# An antibody interface with a Kazal-like protein from Trichuris suis

The target was a Kazal-like domain-containing protein from *Trichuris suis*.

Target sequence: MKSVALLLLFAILFQQGVEIKAKAMLACMKEDCKESFDNASPCLKNNKESGCKQKFASYMQCMNKCNR

Starting heavy and light variable domains, each numbered sequentially: VH: EVQLVESGPALVKPTQTLTLTCSFSGFSLAENMDQISWIRQPPGKALEWLALIQQFGEYEYITYSSSLKTRLTISKDTSKSQVVLTMTNMDPVDTATYYCARRPFSILVPGQKLDLWGRGTLVTVSS VL: QPVLTQPPSASGTPGQRVTISCSGSSSNIGRNGVSWYQQVPGTAPKLLIYGNSKRPSGVPDRFSGSKSATSASLAISGLQSEDEADYYCAAVDDSLGNGWVFGGGTKLTVL

Predicted starting complex, target first:
């Protein structure tokens, strides 16, 4: 009885840990990278806009910081 | 299945430009933000990071080692699933095994890691 | 000259526990996760540990890692003869954008 309960608790805590990190990365990308995304997103409609290369480099760097 | 393979000349003379190719299969730089890095290792010595490239659509993010920046150029050829490194003005101290390695971009399994390495290619710089 | 500092060598006997240290700075280990790589002579490096303490699939649980401030440690319990290899720590360094810094490597001998 104790051993089965400990195994179930371990499985639940392990799964919650994976979901927490995935949610943290996604929240970081949505919240911390919002400004860099908003600066870069017009380039998806028109890649001839000024500074698109630099704008996307900044967005990509921000997303890389979220991949911890 | 998922592989990186380095190719290039085994022998280069001093002052020449080295061109190395990293061919990859089983994944796509064009469809995700995986990074490819070049890393070298002189015989019997430590690993040294050289450069990285990352793709997002038609845009790219590139960073170079600060000490070697003026000698390095990294680029991609998405039609051939290849990343290319050039290194100018080669010198005998640049003799090393050159590796390419992948940093994955994954929301489900995030983390800073080089999870896939090529077998390396030895480049000897000698007269 | 490697940015991260490791002891150049370590040794142990089969069954023992061995630790390998890695010392960095606030711009790398202090802010970023540590990864560890095993390199058997003549082969490419292989990922052992990432995110300070996580093991990828296929790495035995006798390999473990930890971090405190700007330092990290790899521990190998139940040491086996096939663990004789070079071990490298690495981290992203914020001063290099997403660039990487490596330790000088530790040659582990199994006596």
């Amino acid at each position: 009885m104790k051993s089965v309960a400990l195994l179930l608790l371990f499985a639940i805590l392990f799964q919650q840990g994976v979901e927490i990190k995935a949610k943290a990365m996604l929240a970081c990308m949505k919240e911390d990278c919002k400004e860099s995304f908003d600066n870069a997103s017009p380039c998806l409609k028109n890649n001839k806009e000024s500074g698109c290369k630099q704008k996307f480099a900044s967005y990509m760097q921000c997303m890389n910081k979220c991949n911890r | 299945e998922v592989q990186l393979v380095e190719s290039g000349p085994a022998l280069v003379k001093p002052t020449q430009t080295l061109t190395l190719t990293c061919s990859f299969s089983g994944f796509s730089l064009a469809e995700n933000m995986d990074q490819i890095s070049w890393i070298r290792q002189p015989p019997g010595k430590a690993l040294e990071w050289l450069a990285l490239i990352q793709q997002f659509g038609e845009y790219e993010y590139i960073t170079y080692s600060s000490s070697l920046k003026t000698r390095l150029t990294i680029s991609k050829d998405t039609s051939k699933s290849q990343v290319v490194l050039t290194m100018t003005n080669m010198d005998p101290v640049d003799t090393a095994t050159y590796y390419c390695a992948r940093r994955p971009f994954s929301i489900l399994v995030p983390g800073q890691k080089l999870d896939l390495w090529g077998r390396g290619t030895l480049v000897t710089v000698s007269s | 000259q490697p940015v991260l500092t490791q002891p150049p060598s370590a040794s142990g006997t089969p069954g023992q526990r061995v630790t390998i240290s890695c010392s960095g700075s606030s711009s790398n280990i202090g802010r970023n996760g540590v990864s560890w790589y095993q390199q058997v002579p003549g082969t490419a490096p292989k990922l052992l540990i990432y995110g300070n303490s996580k093991r990828p699939s296929g790495v035995p649980d006798r390999f473990s890692g930890s971090k405190s401030a700007t330092s990290a440690s790899l521990a190998i319990s139940g040491l086996q003869s096939e663990d004789e290899a070079d071990y490298y720590c690495a981290a992203v360094d914020d001063s290099l954008g997403n660039g990487w810094v490596f330790g000088g490597g530790t040659k582990l001998t199994v006596l």

All structures and binding outcomes below were predicted by computation, with no affinity measurements behind them.

## CDR-H3, CDR-H2 and their light-chain neighbours

The first trial combined heavy P110A with light R31D. Heavy Pro110 had packed against target Lys21 and Met25, and the backbone of light Arg31 had hydrogen-bonded to target Arg68. Computed binding fell sharply relative to the parent, the best design so far. No reliable pose emerged, so lost proline packing could not be separated from the charge reversal.

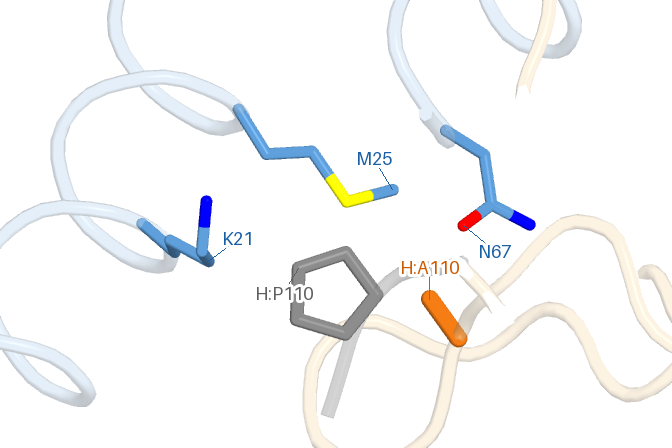
Heavy P110A overlaid on the parent's pose near target Lys21, Met25 and Asn67, with the old side chain gray, the new one orange and target residues blue. In every panel, a dashed line is a polar contact in that particular model; the text goes by what most predictions agree on, which may be fewer bonds.

Trial 2 paired heavy Y59L and G111M. Tyr59 had rested on target Cys52, Lys53 and Phe56, while Gly111 made a backbone hydrogen bond to target Asn67. The variant ranked far lower and could not be placed with confidence. Leucine may have covered the helical surface less well than a flat ring, or methionine may have crowded the loop.

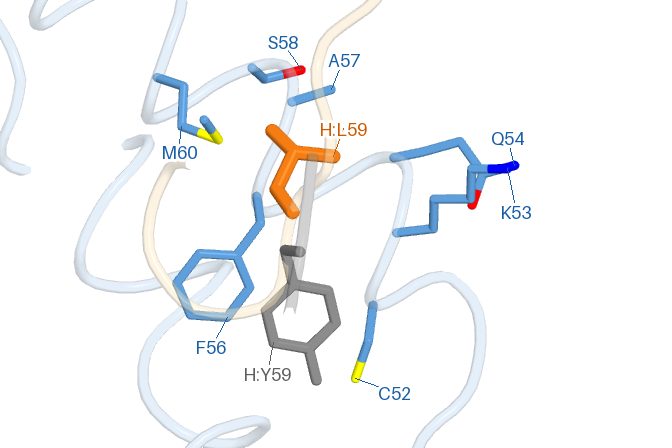
Heavy Y59L overlaid on the parent's pose beside target Cys52, Lys53 and Phe56.

In trial 3, heavy Y59R replaced the same ring, and heavy E60Y changed a residue that only grazed target Ala57 and Met60. The pair was predicted to be strongly deleterious. The binding mode was uncertain, but a positive arginine would plausibly suit a largely nonpolar patch beside target Lys53 poorly.

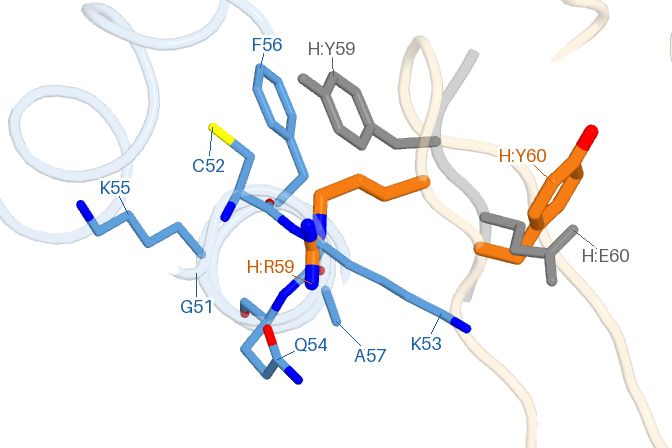
Heavy Y59R and E60Y overlaid on the parent's pose along target Gly51 to Ala57.

Trial 4 introduced heavy E58D and G111A. Glu58 had packed against and hydrogen-bonded to target Asn47, and Gly111 had bonded to target Asn67. Computed binding went down. The shorter Asp58 kept no steady contact, and Ala111 only brushed target Asn67 and Arg68. Heavy Ser106 and Pro110 gained contacts there, but heavy Pro104 lost its bond to Asn67 and heavy Phe105 left target Met29 and Met63. Even an added methyl group may have rearranged CDR-H3.

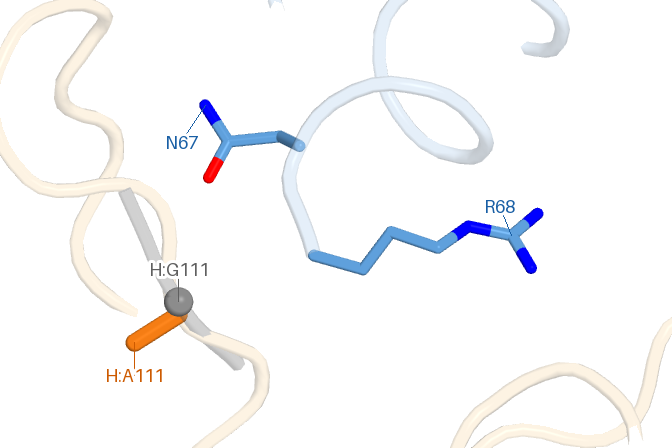
Heavy G111A beside target Asn67 and Arg68.

Heavy Y59L returned in trial 5 with light N32L, removing the ring on target Cys52, Lys53 and Phe56 and an amide that hydrogen-bonded to target Arg68. This design ranked far below the parent and lacked a dependable pose. Leucine cannot supply the amide's hydrogen bond, although the repeated loss of heavy Tyr59 was an equally reasonable explanation.

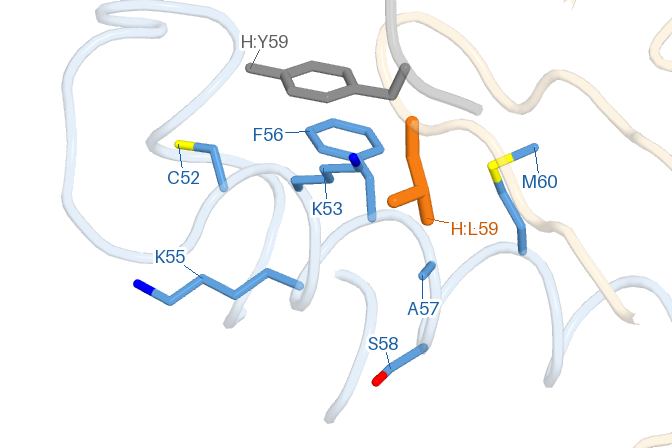
Heavy Y59L overlaid on the parent's pose near target Cys52, Lys53, Phe56 and Met60.

Trial 6 tested heavy I107D and Q112Y. Ile107 had packed on target Ala22 and Met25, whereas Gln112 lay at the fringe of target Asn67 and Arg68. A large drop in computed binding followed, with no trustworthy structure. Pressing a carboxylate against a nonpolar helix face was a likely cost, though the bulky tyrosine may have contributed.

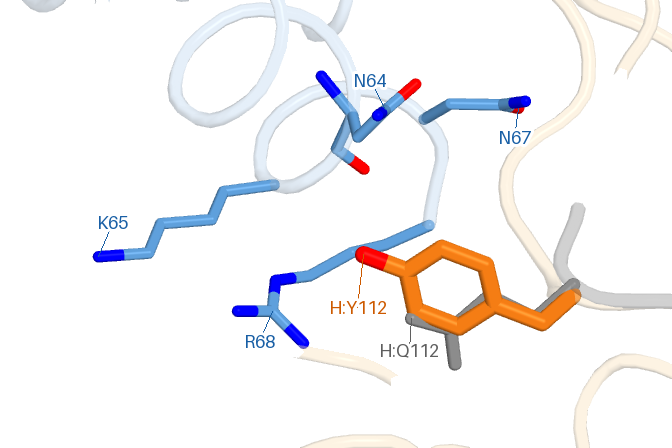
Heavy Q112Y overlaid on the parent's pose near target Asn64, Lys65, Asn67 and Arg68.

Trial 7 combined heavy K113V, at a position without steady target contact, with light R31D, where the backbone bonded to target Arg68. Computed binding went up, and the variant became the parent. Val113 remained out of contact, and Asp31 kept the backbone bond. The backbones of heavy Ser106 and Val109 gained hydrogen bonds to target Lys21, while heavy Pro110 lost its packing on target Lys21 and Met25, and heavy Phe105 on target Met29. Removing positive charge may have eased the approach to a basic surface, but R31D had also appeared in trial 1, and neither mutation could be credited alone.

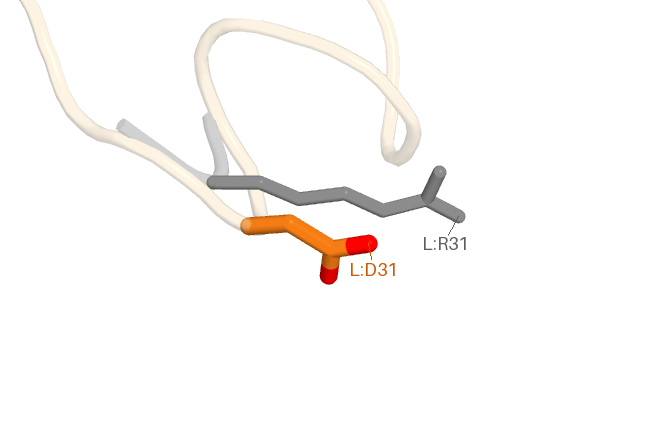
Light R31D, with no target residue close enough to be drawn.

## The central helix and the methionine patch

Trial 8 made heavy F56Y and E58D. Heavy Phe56 had packed on the target's Phe56, Met60 and Met63, and Glu58 had engaged target Asn47. The pair was predicted to be neutral and was not retained. Tyr56 kept the same packing partners, as expected of a similar ring, while Asp58 again lost contact. The Asn47 bond therefore seemed dispensable, pointing tentatively to G111A as the problem in trial 4.

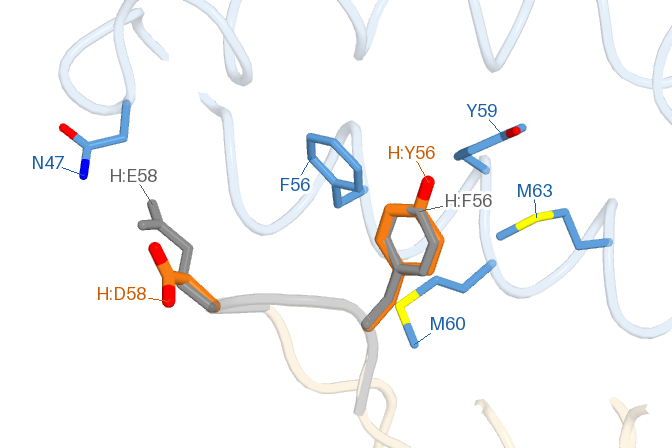
Heavy F56Y and E58D near target Asn47, Phe56, Met60 and Met63.

Heavy Y61F and V109Y followed in trial 9. Tyr61 had lain across target Ala57, Met60 and Gln61, and the Val109 backbone had bonded to target Lys21. The variant ranked much lower, and its pose was unresolved. The missing hydroxyl may have mattered, or a large ring at 109 may have disturbed the loop.

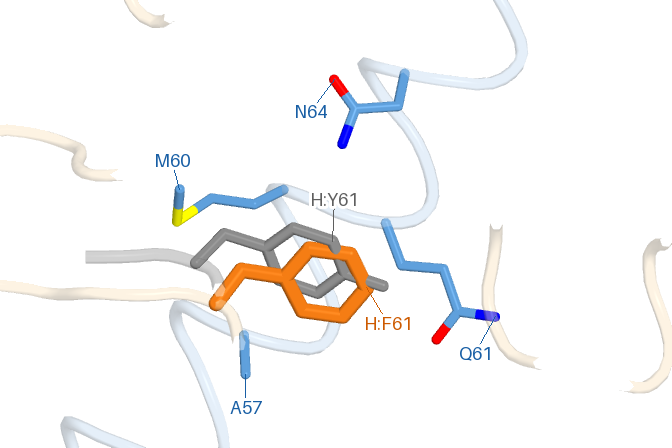
Heavy Y61F beside target Ala57, Met60, Gln61 and Asn64.

Trial 10 joined heavy Q55K, at a residue just reaching target Met60, to heavy F105I, at a ring packed on target Met25, Met63 and Asn67. Computed binding dropped steeply. Lys55 remained peripheral, and Ile105 only skimmed target Asn64 and Asn67. Heavy Arg103 and Pro104 lost their bonds to Asn67, and heavy Met33 left target Met60. New bonds to Asn67 from heavy Ser106 and Val109, and a salt bridge between light Asp94 and target Lys65, did not compensate. Isoleucine probably could not span the methionines as the ring had.

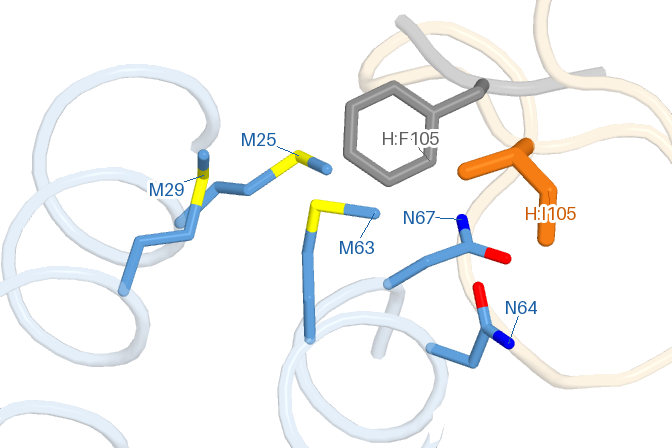
Heavy F105I among target Met25, Met29, Met63, Asn64 and Asn67.

In trial 11, heavy E58F replaced the partner of target Asn47, and heavy Y61F again altered the ring over target Ala57, Met60 and Gln61. The prediction was strongly deleterious, with no credible pose. This second setback involving Y61F suggested a role for the hydroxyl, although no hydrogen bond explained it and the mutation was never tested alone.

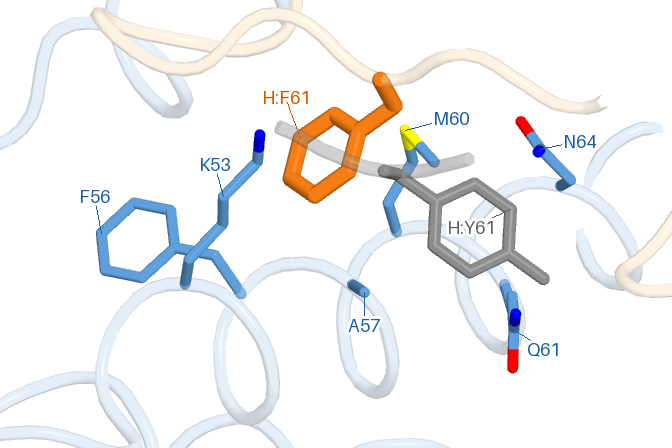
Heavy Y61F near target Phe56, Ala57, Met60 and Gln61.

Trial 12 made heavy Y59V, at the ring on target Cys52, Lys53 and Phe56, and heavy I107W, at a side chain packed on target Ala22, Met25 and Leu26. The design ranked far lower, without a well-defined complex. Valine may have been too small for its surface and tryptophan too large for its own.

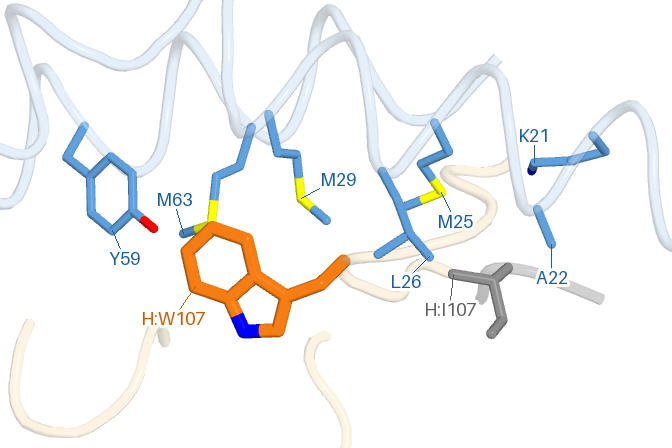
Heavy I107W overlaid on the parent's pose near target Ala22, Met25 and Leu26.

## The loops around target Asn67 and Arg68

Trial 13 combined heavy R103L and G111R. Arg103 had hydrogen-bonded to the backbone of target Asn64 and Asn67, while Gly111 now only brushed target Lys21, Asn67 and Arg68. Computed binding went down greatly. Leu103 made only glancing contact with Asn67. Arg111 gained a backbone bond to that residue, but heavy Pro104 lost one, and heavy Ser106 and Val109 released target Lys21. Leucine has no side-chain donor for backbone carbonyls, so this network probably lost an anchor.

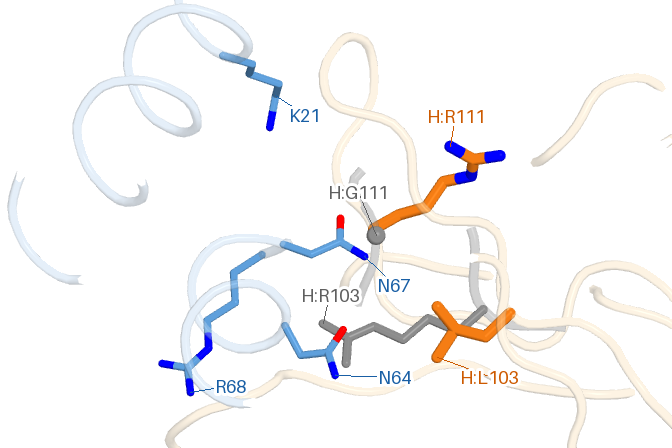
Heavy R103L and G111R near target Lys21, Asn64, Asn67 and Arg68.

Heavy L108V and G111T, in trial 14, changed two lightly engaged residues, Leu108 near target Val18 and Gly111 near target Lys21, Asn67 and Arg68. Together they were predicted to be highly deleterious. Val108 packed on target Val18 and Ala22, Thr111 hydrogen-bonded to the Asn67 backbone, and light Asp94 paired with target Lys65. However, heavy Met33 lost target Met60 and Met63, and heavy Arg103 lost Asn67. The local gains apparently came at the expense of more central contacts.

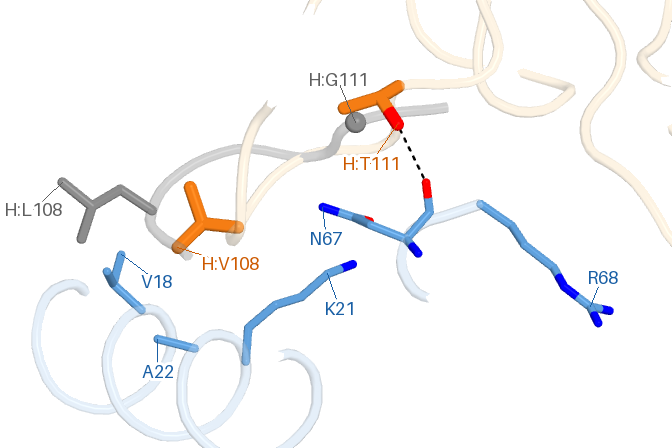
Heavy L108V and G111T near target Val18, Lys21, Ala22, Asn67 and Arg68.

Trial 15 introduced heavy E58N, at the contact with target Asn47, and heavy F105L, at the ring on target Met25, Met63 and Asn67. The variant ranked lower. Its pose shifted, with Asn58 bonding to target Leu44, Lys45 and Asn47, and Leu105 packing on target Met60 and Met63. Heavy Phe56 moved toward target Ala40 and Leu44, both it and heavy Met33 lost target Met60, and heavy Gln54 lost its bond to target Asn64. As in trial 10, an aliphatic residue at 105 seemed unable to hold the original arrangement, though Asn58 may also have driven the shift.

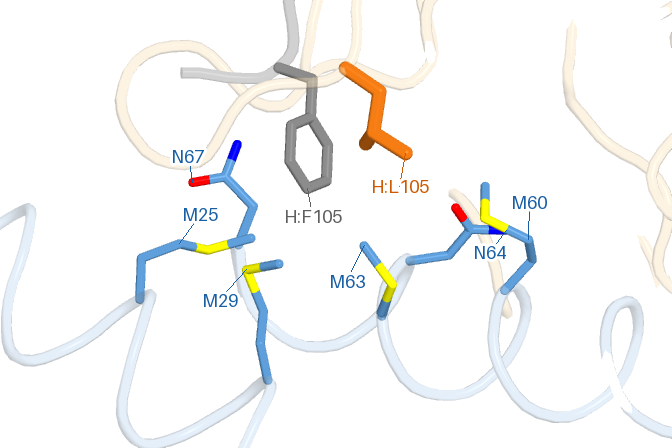
Heavy F105L near target Met25, Met60, Met63 and Asn67.

Trial 16 paired heavy G111E, at the edge of target Lys21, Asn67 and Arg68, with light G97N, which barely reached target Gln61. Computed binding was far weaker, and no pose was secure. Despite the nearby positive charges, glutamate fared poorly like every other replacement at 111, suggesting a need for glycine's small size or flexibility. The light-chain glycine may have mattered too.

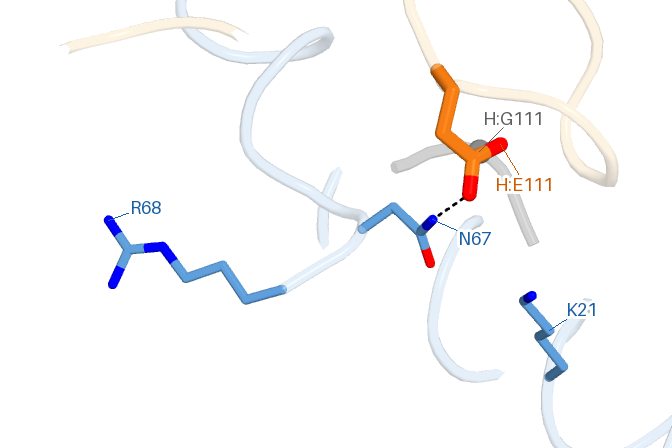
Heavy G111E near target Lys21, Asn67 and Arg68.

Trial 17 combined heavy P110A with light G33N. In this parent, Pro110 only grazed target Lys21 and Arg68, and Gly33 had no steady contact. The variant ranked higher and was carried forward. Ala110 stayed peripheral, while Asn33 hydrogen-bonded to both the backbone and side chain of Arg68. New backbone-to-backbone bonds linked heavy Gly111 and Gln112 to Arg68, and heavy Ile107 to target Ala22. The amide and a freer loop may both have helped. Unlike in trial 1, the proline had little packing left to lose.

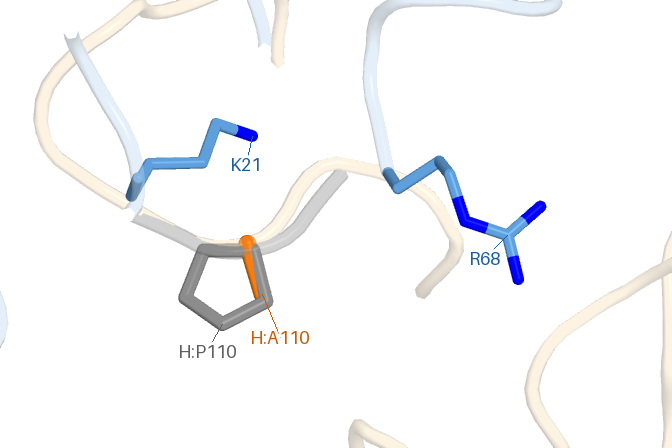
Heavy P110A beside target Lys21 and Arg68.

## The interface as a whole

The best design carried heavy P110A and K113V with light R31D and G33N. It ranked far above the start, and its predicted interface was of moderate confidence.

Final sequences: VH: EVQLVESGPALVKPTQTLTLTCSFSGFSLAENMDQISWIRQPPGKALEWLALIQQFGEYEYITYSSSLKTRLTISKDTSKSQVVLTMTNMDPVDTATYYCARRPFSILVAGQVLDLWGRGTLVTVSS VL: QPVLTQPPSASGTPGQRVTISCSGSSSNIGDNNVSWYQQVPGTAPKLLIYGNSKRPSGVPDRFSGSKSATSASLAISGLQSEDEADYYCAAVDDSLGNGWVFGGGTKLTVL

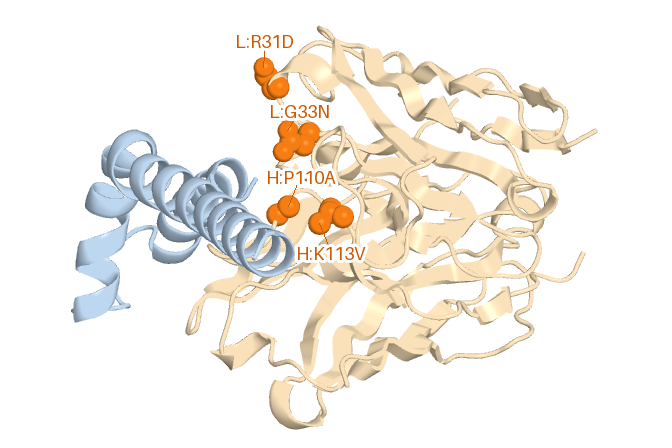
The final complex, with the target pale blue, the binder pale orange and side chains differing from the start as orange spheres.

Because mutations came in pairs, preferences at single positions remained inferences. The predictions favored broad, largely aromatic packing on the target helix from Cys52 to Asn64, supplied by heavy Met33, Tyr59, Tyr61 and either phenylalanine or tyrosine at 56. They also favored heavy Phe105 across target Met25 and Met63, and a medium-sized hydrophobe, heavy Ile107, against target Ala22, Met25 and Leu26.

Around this core, the preferred contacts were polar. Heavy Gln54 bonded to target Asn64, heavy Arg103 to the backbone of Asn64 and Asn67, and the CDR-H3 backbone to target Lys21, Ala22, Asn67 and Arg68, with light Asn33 adding an amide at Arg68. Less positive charge at heavy 113 and light 31 was favored in combination, while the contact with target Asn47 appeared optional.

The predictions argued against replacing heavy Tyr59, Tyr61, Arg103 or Phe105, putting charge or great bulk at heavy 107, or adding a side chain at heavy Gly111. New peripheral contacts did not raise computed binding when the central ones were lost.